# Nanobody design against a PIN domain-containing protein

The target, a PIN domain-containing protein from Thermodesulfobacteriota: MSDSRVFVDTNIFLYAALEDDFQQGKRAGAVNLLKGITDKLVYVNTQVLHEFYSIMLRHGASDEAIHDRLNAIIGETKVSVITVKTVKRCWDIRMKYRYNYWDCLILASALEHDCGILYTEDLQNGQIIEKTLKIVNPFVS

The starting nanobody, numbered sequentially like the target: EVQLVESGGGLVQAGESLRLSCAASGSLSGFEEVGWYRQPPGKQREGVAAIIGFVYYDYAESVKGRFAISKANAKNTVYLQMNSLRPEDTAVYYCKVEKRNRDYWGQGTQVTVSS

Modelled complex:
């Protein structure tokens, strides 16, 4: 398990980036988390990039503002490409854990890169997946 | 250890635009914050714009909608696009980056906005 490799889910970036009521008081926590992991190998996958763009558009952000933020994410993280191998691992995770499909795809990417931590609010805080990947919800104590 | 050099300042008329550049001696990846501050004549240094935690853009209220910060990691450069300039924007503008709780500052560039 590598605590130096961490995977960050889409909503963390969104809570930091959006000024409207989407962030629900979670902006400070998201910004503090993102500042705190700059010394780690930070992973996302292409699903995170797509979800970020789509949701930012829904909230009225300009393409230019979205590009600036996505270019920062791309430049500061390791972006995992979702391959057929990733998809098939996602299917195995789906069958074993029965989580929402898109969560299983995030898990597959994180496991593929030997991440020790997945930061997300969508799964059970403290759960360990495949004995190697710890789920951390940064918004709970 | 990180050296920052600002450029692009000068004398302009109210309503005009300027683009400031801040060239870093090293990579701008992995910084907790990159930003611009200014010191108006006879006043204390104040924050203008910052990028924090990858995606959080923070602006002083007096510049929102007129100024835009950006970072080009491939060029190791931070920019400040300043539009619709006003005489009260007259100041020395400083680039700042923060890494591991240490601040690095440039020497500053003068912006003077005449009416």
């Amino acid at each position: 398990m590598s605590d130096s490799r961490v995977f960050v889910d889409t909503n963390i970036f969104l809570y930091a980036a959006l000024e409207d009521d989407f962030q629900q008081g979670k902006r400070a926590g998201a910004v503090n988390l993102l500042k705190g992991i700059t010394d780690k190998l930070v992973y996302v996958n292409t699903q995170v990039l797509h979800e970020f763009y789509s949701i930012m558009l829904r909230h009225g952000a300009s393409d230019e503002a979205i590009h600036d933020r996505l270019n920062a994410i791309i430049g500061e993280t390791k972006v995992s490409v979702i391959t057929v191998k990733t998809v098939k691992r996602c299917w195995d995770i789906r069958m074993k854990y029965r989580y929402n499909y898109w969560d299983c795809l995030i898990l597959a990417s994180a496991l593929e890169h030997d991440c020790g931590i997945l930061y997300t609010e969508d799964l059970q805080n403290g759960q360990i997946i495949e004995k190697t990947l710890k789920i951390v919800n940064p918004f709970v104590s | 250890e990180v050296q920052l050099v600002e450029s692009g300042g000068g004398l302009v008329q109210a309503g005009e635009s300027l683009r400031l550049s801040c060239a870093a001696s090293g990579s701008l990846s992995g910084f907790e914050e990159v930003g611009w501050y200014r010191q108006p004549p006879g006043k204390q240094r104040e924050g203008v714009a910052a990028i924090i935690g990858f995606v959080y853009y923070d602006y002083a209220e007096s510049v929102k909608g007129r100024f835009a910060i950006s970072k080009a990691n491939a060029k190791n450069t931070v920019y400040l696009q300043m539009n619709s300039l006003r005489p009260e924007d007259t100041a020395v503008y400083y680039c700042k980056v923060e890494k591991r709780n240490r601040d690095y500052w440039g020497q500053g560039t003068q912006v003077t906005v005449s009416s």

All structures and outcomes here are computed predictions, with nothing measured in a laboratory.

## Trial 1: Y57W

Problem. The starting design is the baseline. Its CDR2 residue Tyr57 rests against target Arg69. What does the larger ring of Y57W do?

Solution. The variant ranks about level, and Tyr57 stays. Tryptophan keeps Arg69 and reaches target Asp68, while the binder's Gly30 backbone gains a hydrogen bond to target Thr38. These additions bring no evident benefit.

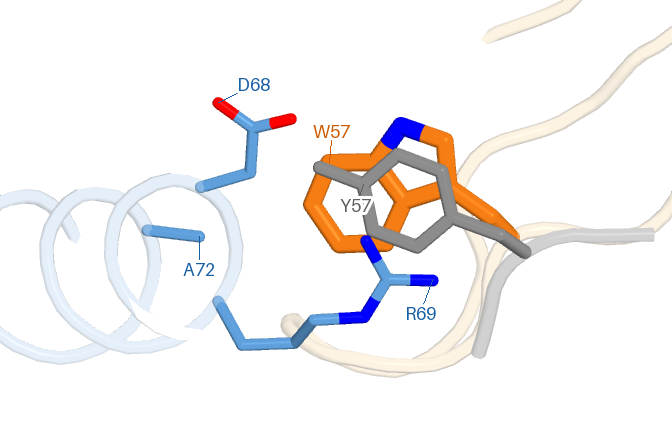
Y57W beside target Asp68, Arg69 and Ala72, with the old side chain gray, the new one orange and target residues blue. In every panel, a dashed line is a polar contact in that particular model; the discussion ignores those that don't recur across predictions.

## Trial 2: I52V and G53N

Problem. In CDR2, Ile52 packs against target Val31 and Lys35, and Gly53 grazes Leu34 and Lys35. How do I52V and G53N fare together?

Solution. Predicted affinity falls sharply, and both are discarded. No reliable binding arrangement emerges. Asparagine may crowd a spot where glycine fits, or valine may reach too little surface, but the effects cannot be separated.

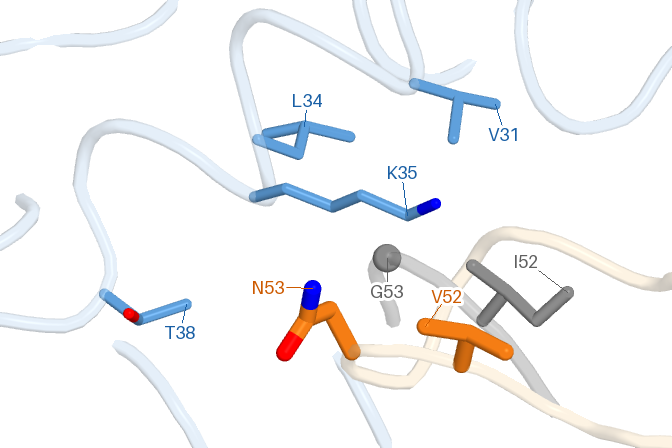
I52V and G53N with target Val31, Leu34, Lys35 and Thr38.

## Trial 3: F54Y and Y56I

Problem. Phe54 of CDR2 contacts target Phe13, Leu34, Thr38 and Glu76, while Tyr56 lies against Arg27 and Val31. What follows from F54Y with Y56I?

Solution. The pair ranks lower and is dropped. The model cannot place this binder with confidence. Possible causes are a hydroxyl pushed into largely nonpolar surroundings at 54 and the missing ring at 56.

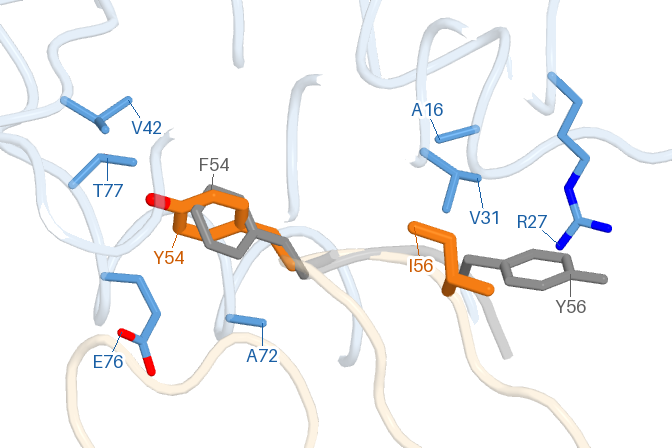
F54Y and Y56I among target residues including Arg27, Val31 and Glu76.

## Trial 4: S29K and F54M

Problem. Ser29 in CDR1 only brushes target Gly75 and Glu76, and Phe54 sits among Phe13, Leu34, Thr38 and Glu76. Do S29K and F54M help?

Solution. Predicted affinity rises, and both substitutions enter the baseline. Lys29 hydrogen bonds to the backbone of target Gly75 and packs against Glu76. Met54 retains Phe13 and Glu76 but loses the other two. Lysine's reach and positive charge may suit this acidic spot, and flexible methionine may fit more easily than a ring, though neither is tested alone.

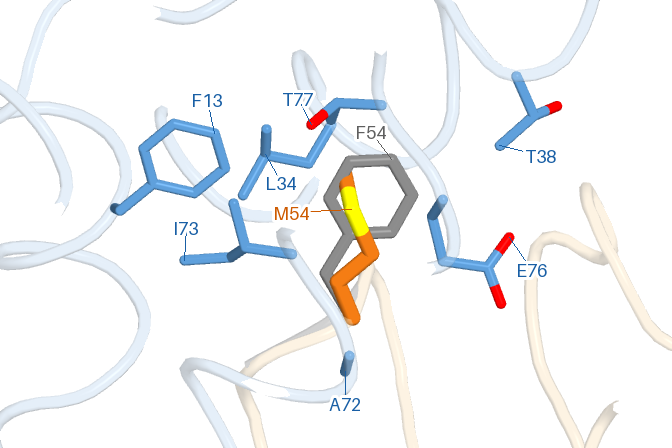
F54M with target residues including Phe13, Leu34, Thr38 and Glu76.

## Trial 5: K29R, V55K and E98L

Problem. Lys29 contacts target Gly75 and Glu76. Val55 of CDR2 nestles among target Phe13, Ala16, Ala17, Arg69 and Ile73, with a backbone hydrogen bond to Arg69. Glu98 of CDR3 skims target Lys35. Where do K29R, V55K and E98L leave the design?

Solution. It comes out far behind in the prediction, with no dependable placement, and the baseline stands. V55K is a natural suspect, since it puts a long, positive side chain into a hydrophobic pocket beside an arginine. The other substitutions may share responsibility.

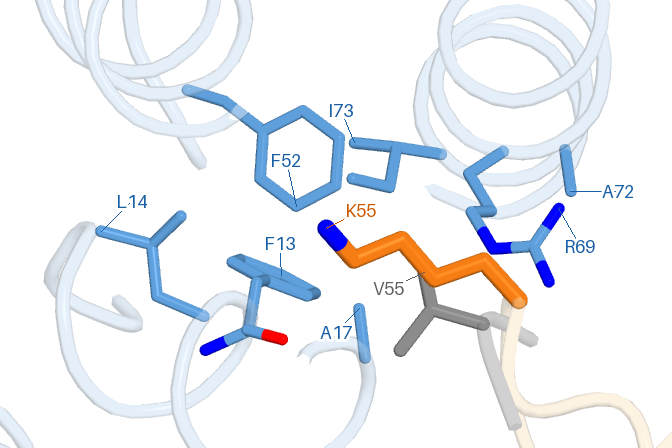
V55K, laid onto the earlier design's pose, with target residues including Phe13, Ala17, Arg69 and Ile73.

## Trial 6: V34L

Problem. The binder's Val34, in CDR1, has no stable contact with the target. Does V34L matter?

Solution. The variant is superior by the score and becomes the baseline. Leu34 makes no stable contact either, but binder Phe31 now packs against target Glu76, while framework Asn73 loses a hydrogen bond to that glutamate. The effect seems indirect, perhaps through internal packing that repositions CDR1.

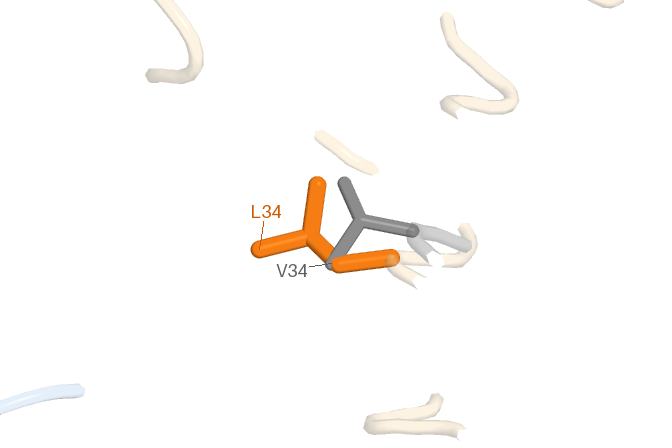
V34L, with no target residue close enough to be drawn.

## Trial 7: I52Y, Y56W and Y57L

Problem. Binder Ile52 touches target Val31 and Lys35, Tyr56 touches Arg27 and Val31, and Tyr57 touches Arg69. How does CDR2 respond to I52Y, Y56W and Y57L?

Solution. The design ranks much lower, and none is kept. Its position on the target is uncertain. Two enlarged side chains near target Val31 might compete for room, and losing the ring at 57 could add to the cost.

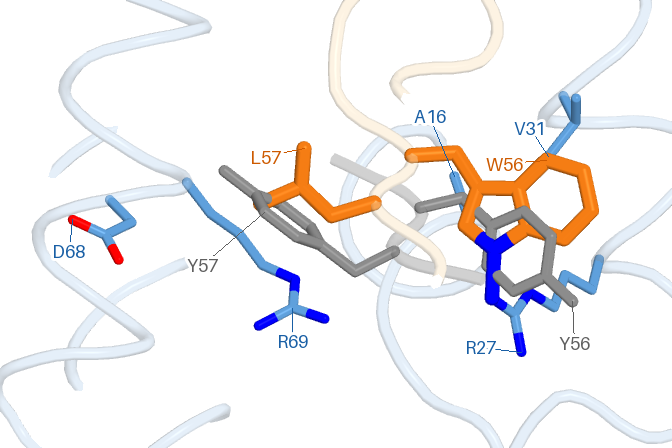
Y56W and Y57L with target residues including Arg27, Val31 and Arg69.

## Trial 8: Y56D

Problem. The binder's Tyr56 covers target Arg27 and Val31. What happens when Y56D puts a negative charge there?

Solution. Predicted affinity falls, so tyrosine remains. Asp56 forms a salt bridge with Arg27 and still touches Val31. The charge pair probably cannot repay the cost of stripping water from aspartate and losing a broad aromatic surface.

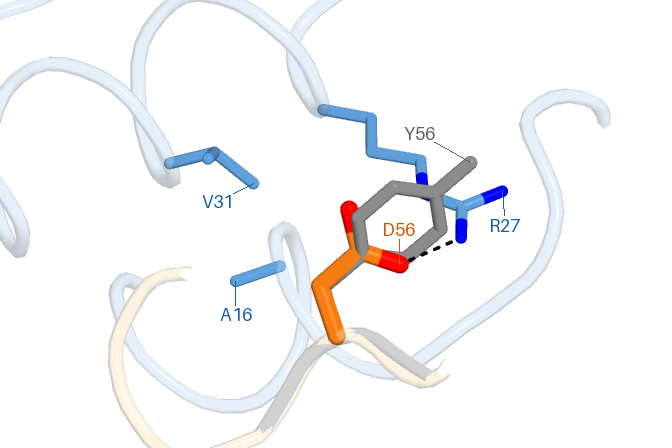
Y56D near target Ala16, Arg27 and Val31.

## Trial 9: G30T

Problem. Gly30 in CDR1 hydrogen bonds through its backbone to target Glu76. What is the effect of adding a side chain with G30T?

Solution. The variant is inferior by the score and is set aside. Thr30 loses that bond and only grazes target Thr38 and Glu76. Binder Phe31 also loses its packing on Glu76, although Glu98 gains a salt bridge with target Lys35. The loop may depend on glycine's small size or backbone freedom.

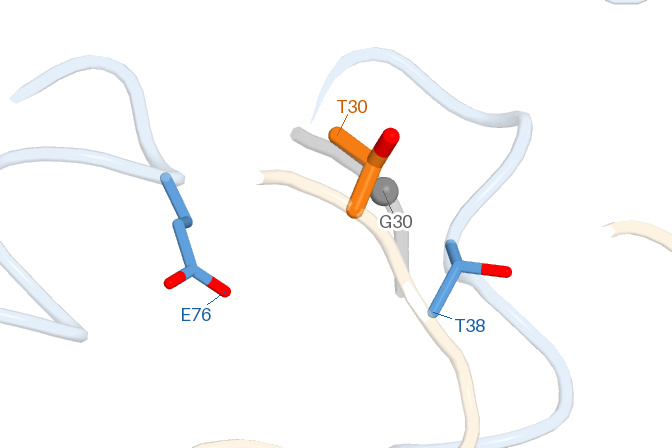
G30T beside target Thr38 and Glu76.

## Trial 10: E32N

Problem. In the baseline, Glu32 of CDR1 makes only faint contact with target Lys35 and Thr38. How does the shorter, neutral amide of E32N compare?

Solution. It comes out behind in the prediction, and Glu32 stays. Yet Asn32 hydrogen bonds to both the Lys35 backbone and Thr38. The contacts do not explain the result.

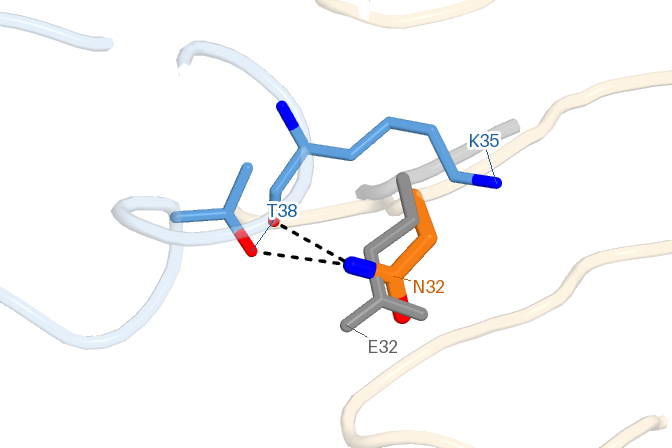
E32N next to target Lys35 and Thr38.

## Trial 11: K29A and Y56W

Problem. Binder Lys29 now lies only loosely against target Gly75 and Glu76, while Tyr56 packs against Arg27 and Val31. What do K29A and Y56W yield?

Solution. This combination ranks lower and is not adopted. Ala29 just brushes Glu76, and Trp56 keeps the same partners as tyrosine. Losing a positive charge near Glu76 could matter, as could the bulkier ring.

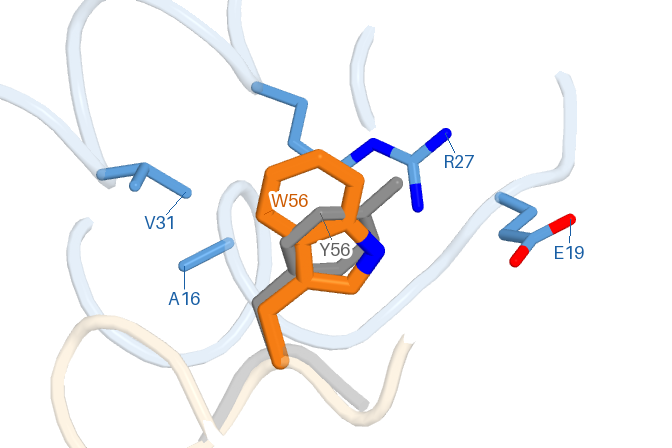
Y56W with target Ala16, Glu19, Arg27 and Val31.

## Trial 12: E32Q, I52Q and R100G

Problem. Binder Glu32 skims target Lys35 and Thr38, Ile52 packs against Val31 and Lys35, and Arg100 in CDR3 has no lasting target contact. What comes of E32Q, I52Q and R100G?

Solution. The variant comes out ahead in the prediction, and all three join the baseline. Gln32 hydrogen bonds to the Lys35 backbone and packs against Lys35 and Thr38. Gln52 touches its partners only lightly, and Gly100 has no steady contact. Elsewhere, binder Met54 reaches target Ile73, and Glu98 forms a salt bridge with Lys35. Glutamine's extra length may make that backbone bond more comfortable than asparagine's, but no single substitution can take the credit.

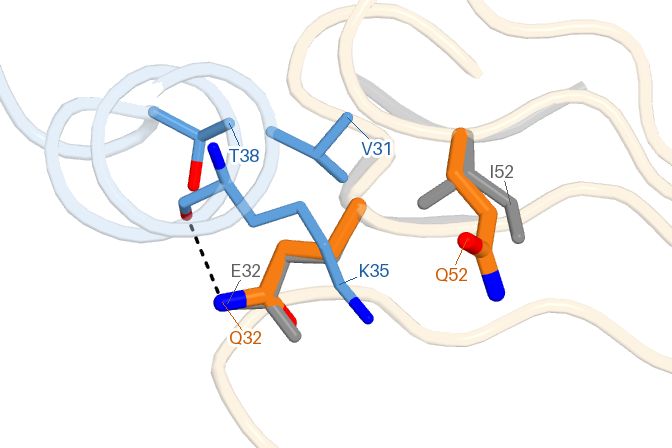
E32Q and I52Q with target Val31, Lys35 and Thr38.

## Trial 13: G30W

Problem. Binder Gly30 holds its backbone hydrogen bond to target Glu76. How does the large aromatic side chain of G30W fare?

Solution. Predicted affinity falls steeply, and glycine is retained. Trp30 preserves the bond and packs against target Thr38, Val42 and Glu76. However, binder Gln32 loses its hydrogen bond to Lys35, Met54 loses Ile73, and Glu98 loses its salt bridge. Accommodating the ring seems to disturb the wider interface.

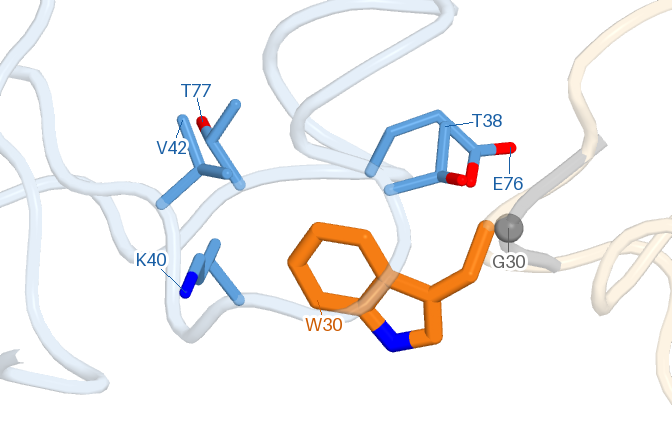
G30W among target residues including Thr38, Val42 and Glu76.

## Trial 14: G30L

Problem. Gly30 again starts with its backbone bonded to target Glu76. What does a medium-sized aliphatic side chain, G30L, do?

Solution. The variant is far inferior by the score, leaving the baseline unchanged. The backbone bond survives and binder Lys29 gains packing on Glu76, but Phe31 loses its own. With threonine, tryptophan and leucine all behind, the likely requirement is glycine's compactness or flexibility, beyond the hydrogen bond itself.

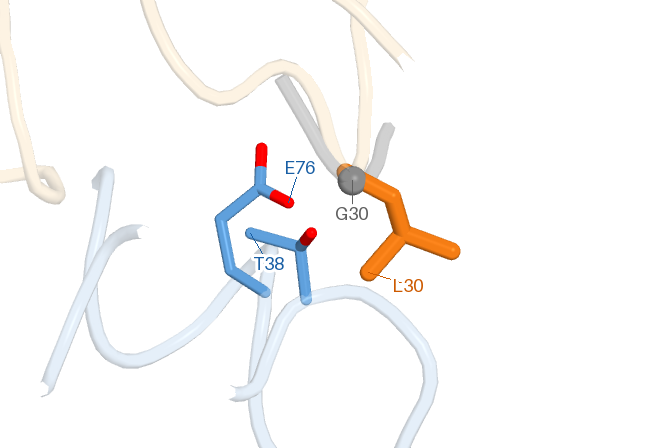
G30L beside target Thr38 and Glu76.

## Trial 15: F31W

Problem. Phe31 in CDR1 packs against target Glu76. What changes with F31W?

Solution. The design ranks higher and becomes the baseline. Trp31 keeps the packing and adds a hydrogen bond to Glu76, while binder Met54 gains contact with target Leu34 and Ala72. Unlike phenylalanine, tryptophan has a ring NH to donate, which plausibly suits the glutamate.

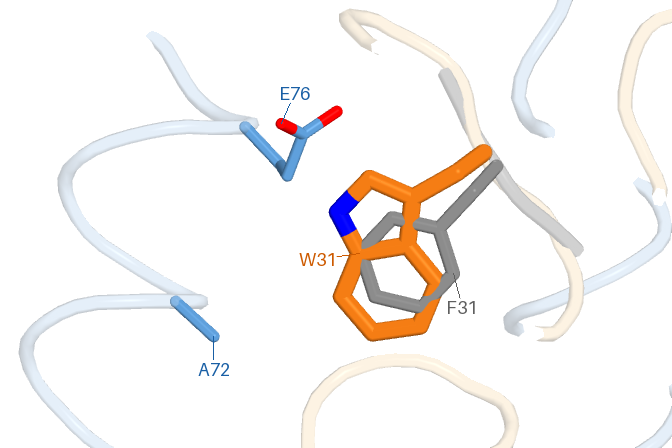
F31W with target Ala72 and Glu76.

## Trial 16: M54R and Y57V

Problem. Binder Met54 is surrounded by target Phe13, Leu34, Ala72, Ile73 and Glu76, and Tyr57 leans on Arg69. What is the result of M54R with Y57V?

Solution. Predicted affinity falls a long way, and both are rejected. The model finds no trustworthy arrangement. Despite the nearby Glu76, arginine probably suits this mostly hydrophobic pocket poorly, though removing the ring at 57 may also contribute.

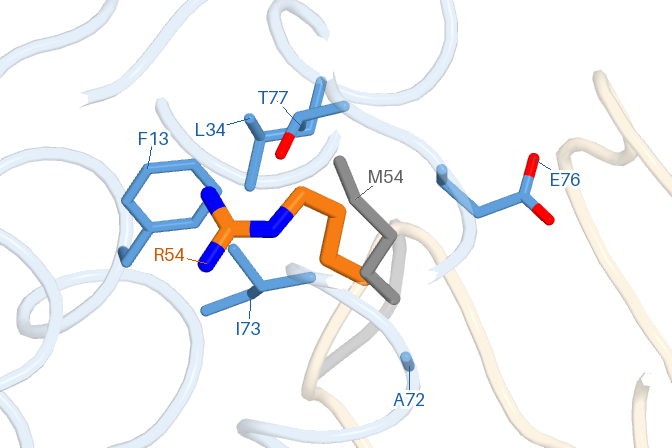
M54R, laid onto the earlier design's pose, with target residues including Phe13, Leu34, Ile73 and Glu76.

## The final design

The best design comes from trial 15 and carries S29K, F31W, E32Q, V34L, I52Q, F54M and R100G. It ranks far higher than the start, and its interface is predicted with confidence.

Final sequence: EVQLVESGGGLVQAGESLRLSCAASGSLKGWQELGWYRQPPGKQREGVAAIQGMVYYDYAESVKGRFAISKANAKNTVYLQMNSLRPEDTAVYYCKVEKGNRDYWGQGTQVTVSS

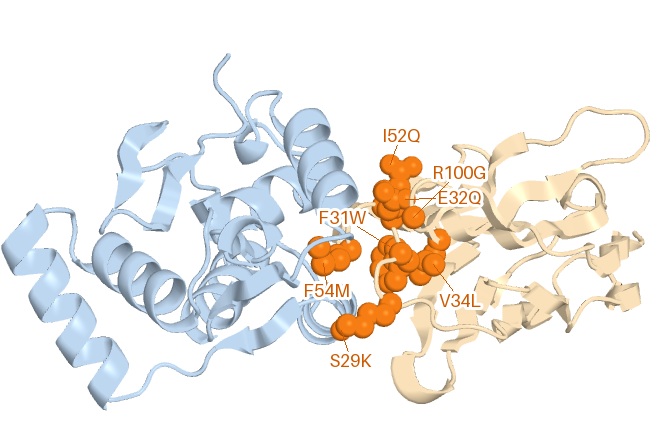
The whole final complex, with the target pale blue, the binder pale orange and side chains that differ from the start as orange spheres.

## What this target wants from a binder

The predictions favor nonpolar CDR2 side chains against the target's helices. Met54 fits among Phe13, Leu34, Ala72, Ile73 and Glu76. Val55 packs against Ala16, Ala17, Arg69 and Ile73, with a backbone bond to Arg69. Tyr56 covers Arg27 and Val31, and position 57 offers Arg69 an aromatic ring, with tyrosine and tryptophan about equal.

Around this core, they favor hydrogen bonding from CDR1. Binder Gly30 and Trp31 engage target Glu76, Lys29 reaches the Gly75 backbone, and Gln32 bonds to the Lys35 backbone. Binder Glu98 pairs with Lys35, framework Asn73 bonds to the target's Asn71 backbone, and the binder's Leu34 appears to help indirectly. The support for Gly30, Trp31, Leu34 and Tyr56 is the most direct, because those positions are tested singly.

The predictions argue against replacing Gly30, and against aspartate at 56 or asparagine at 32. Positive charges at 54 or 55 also look unfavorable, although they are tested only in combinations. A new hydrogen bond or salt bridge does not by itself raise predicted affinity, so each substitution should be judged by its effect on the whole interface.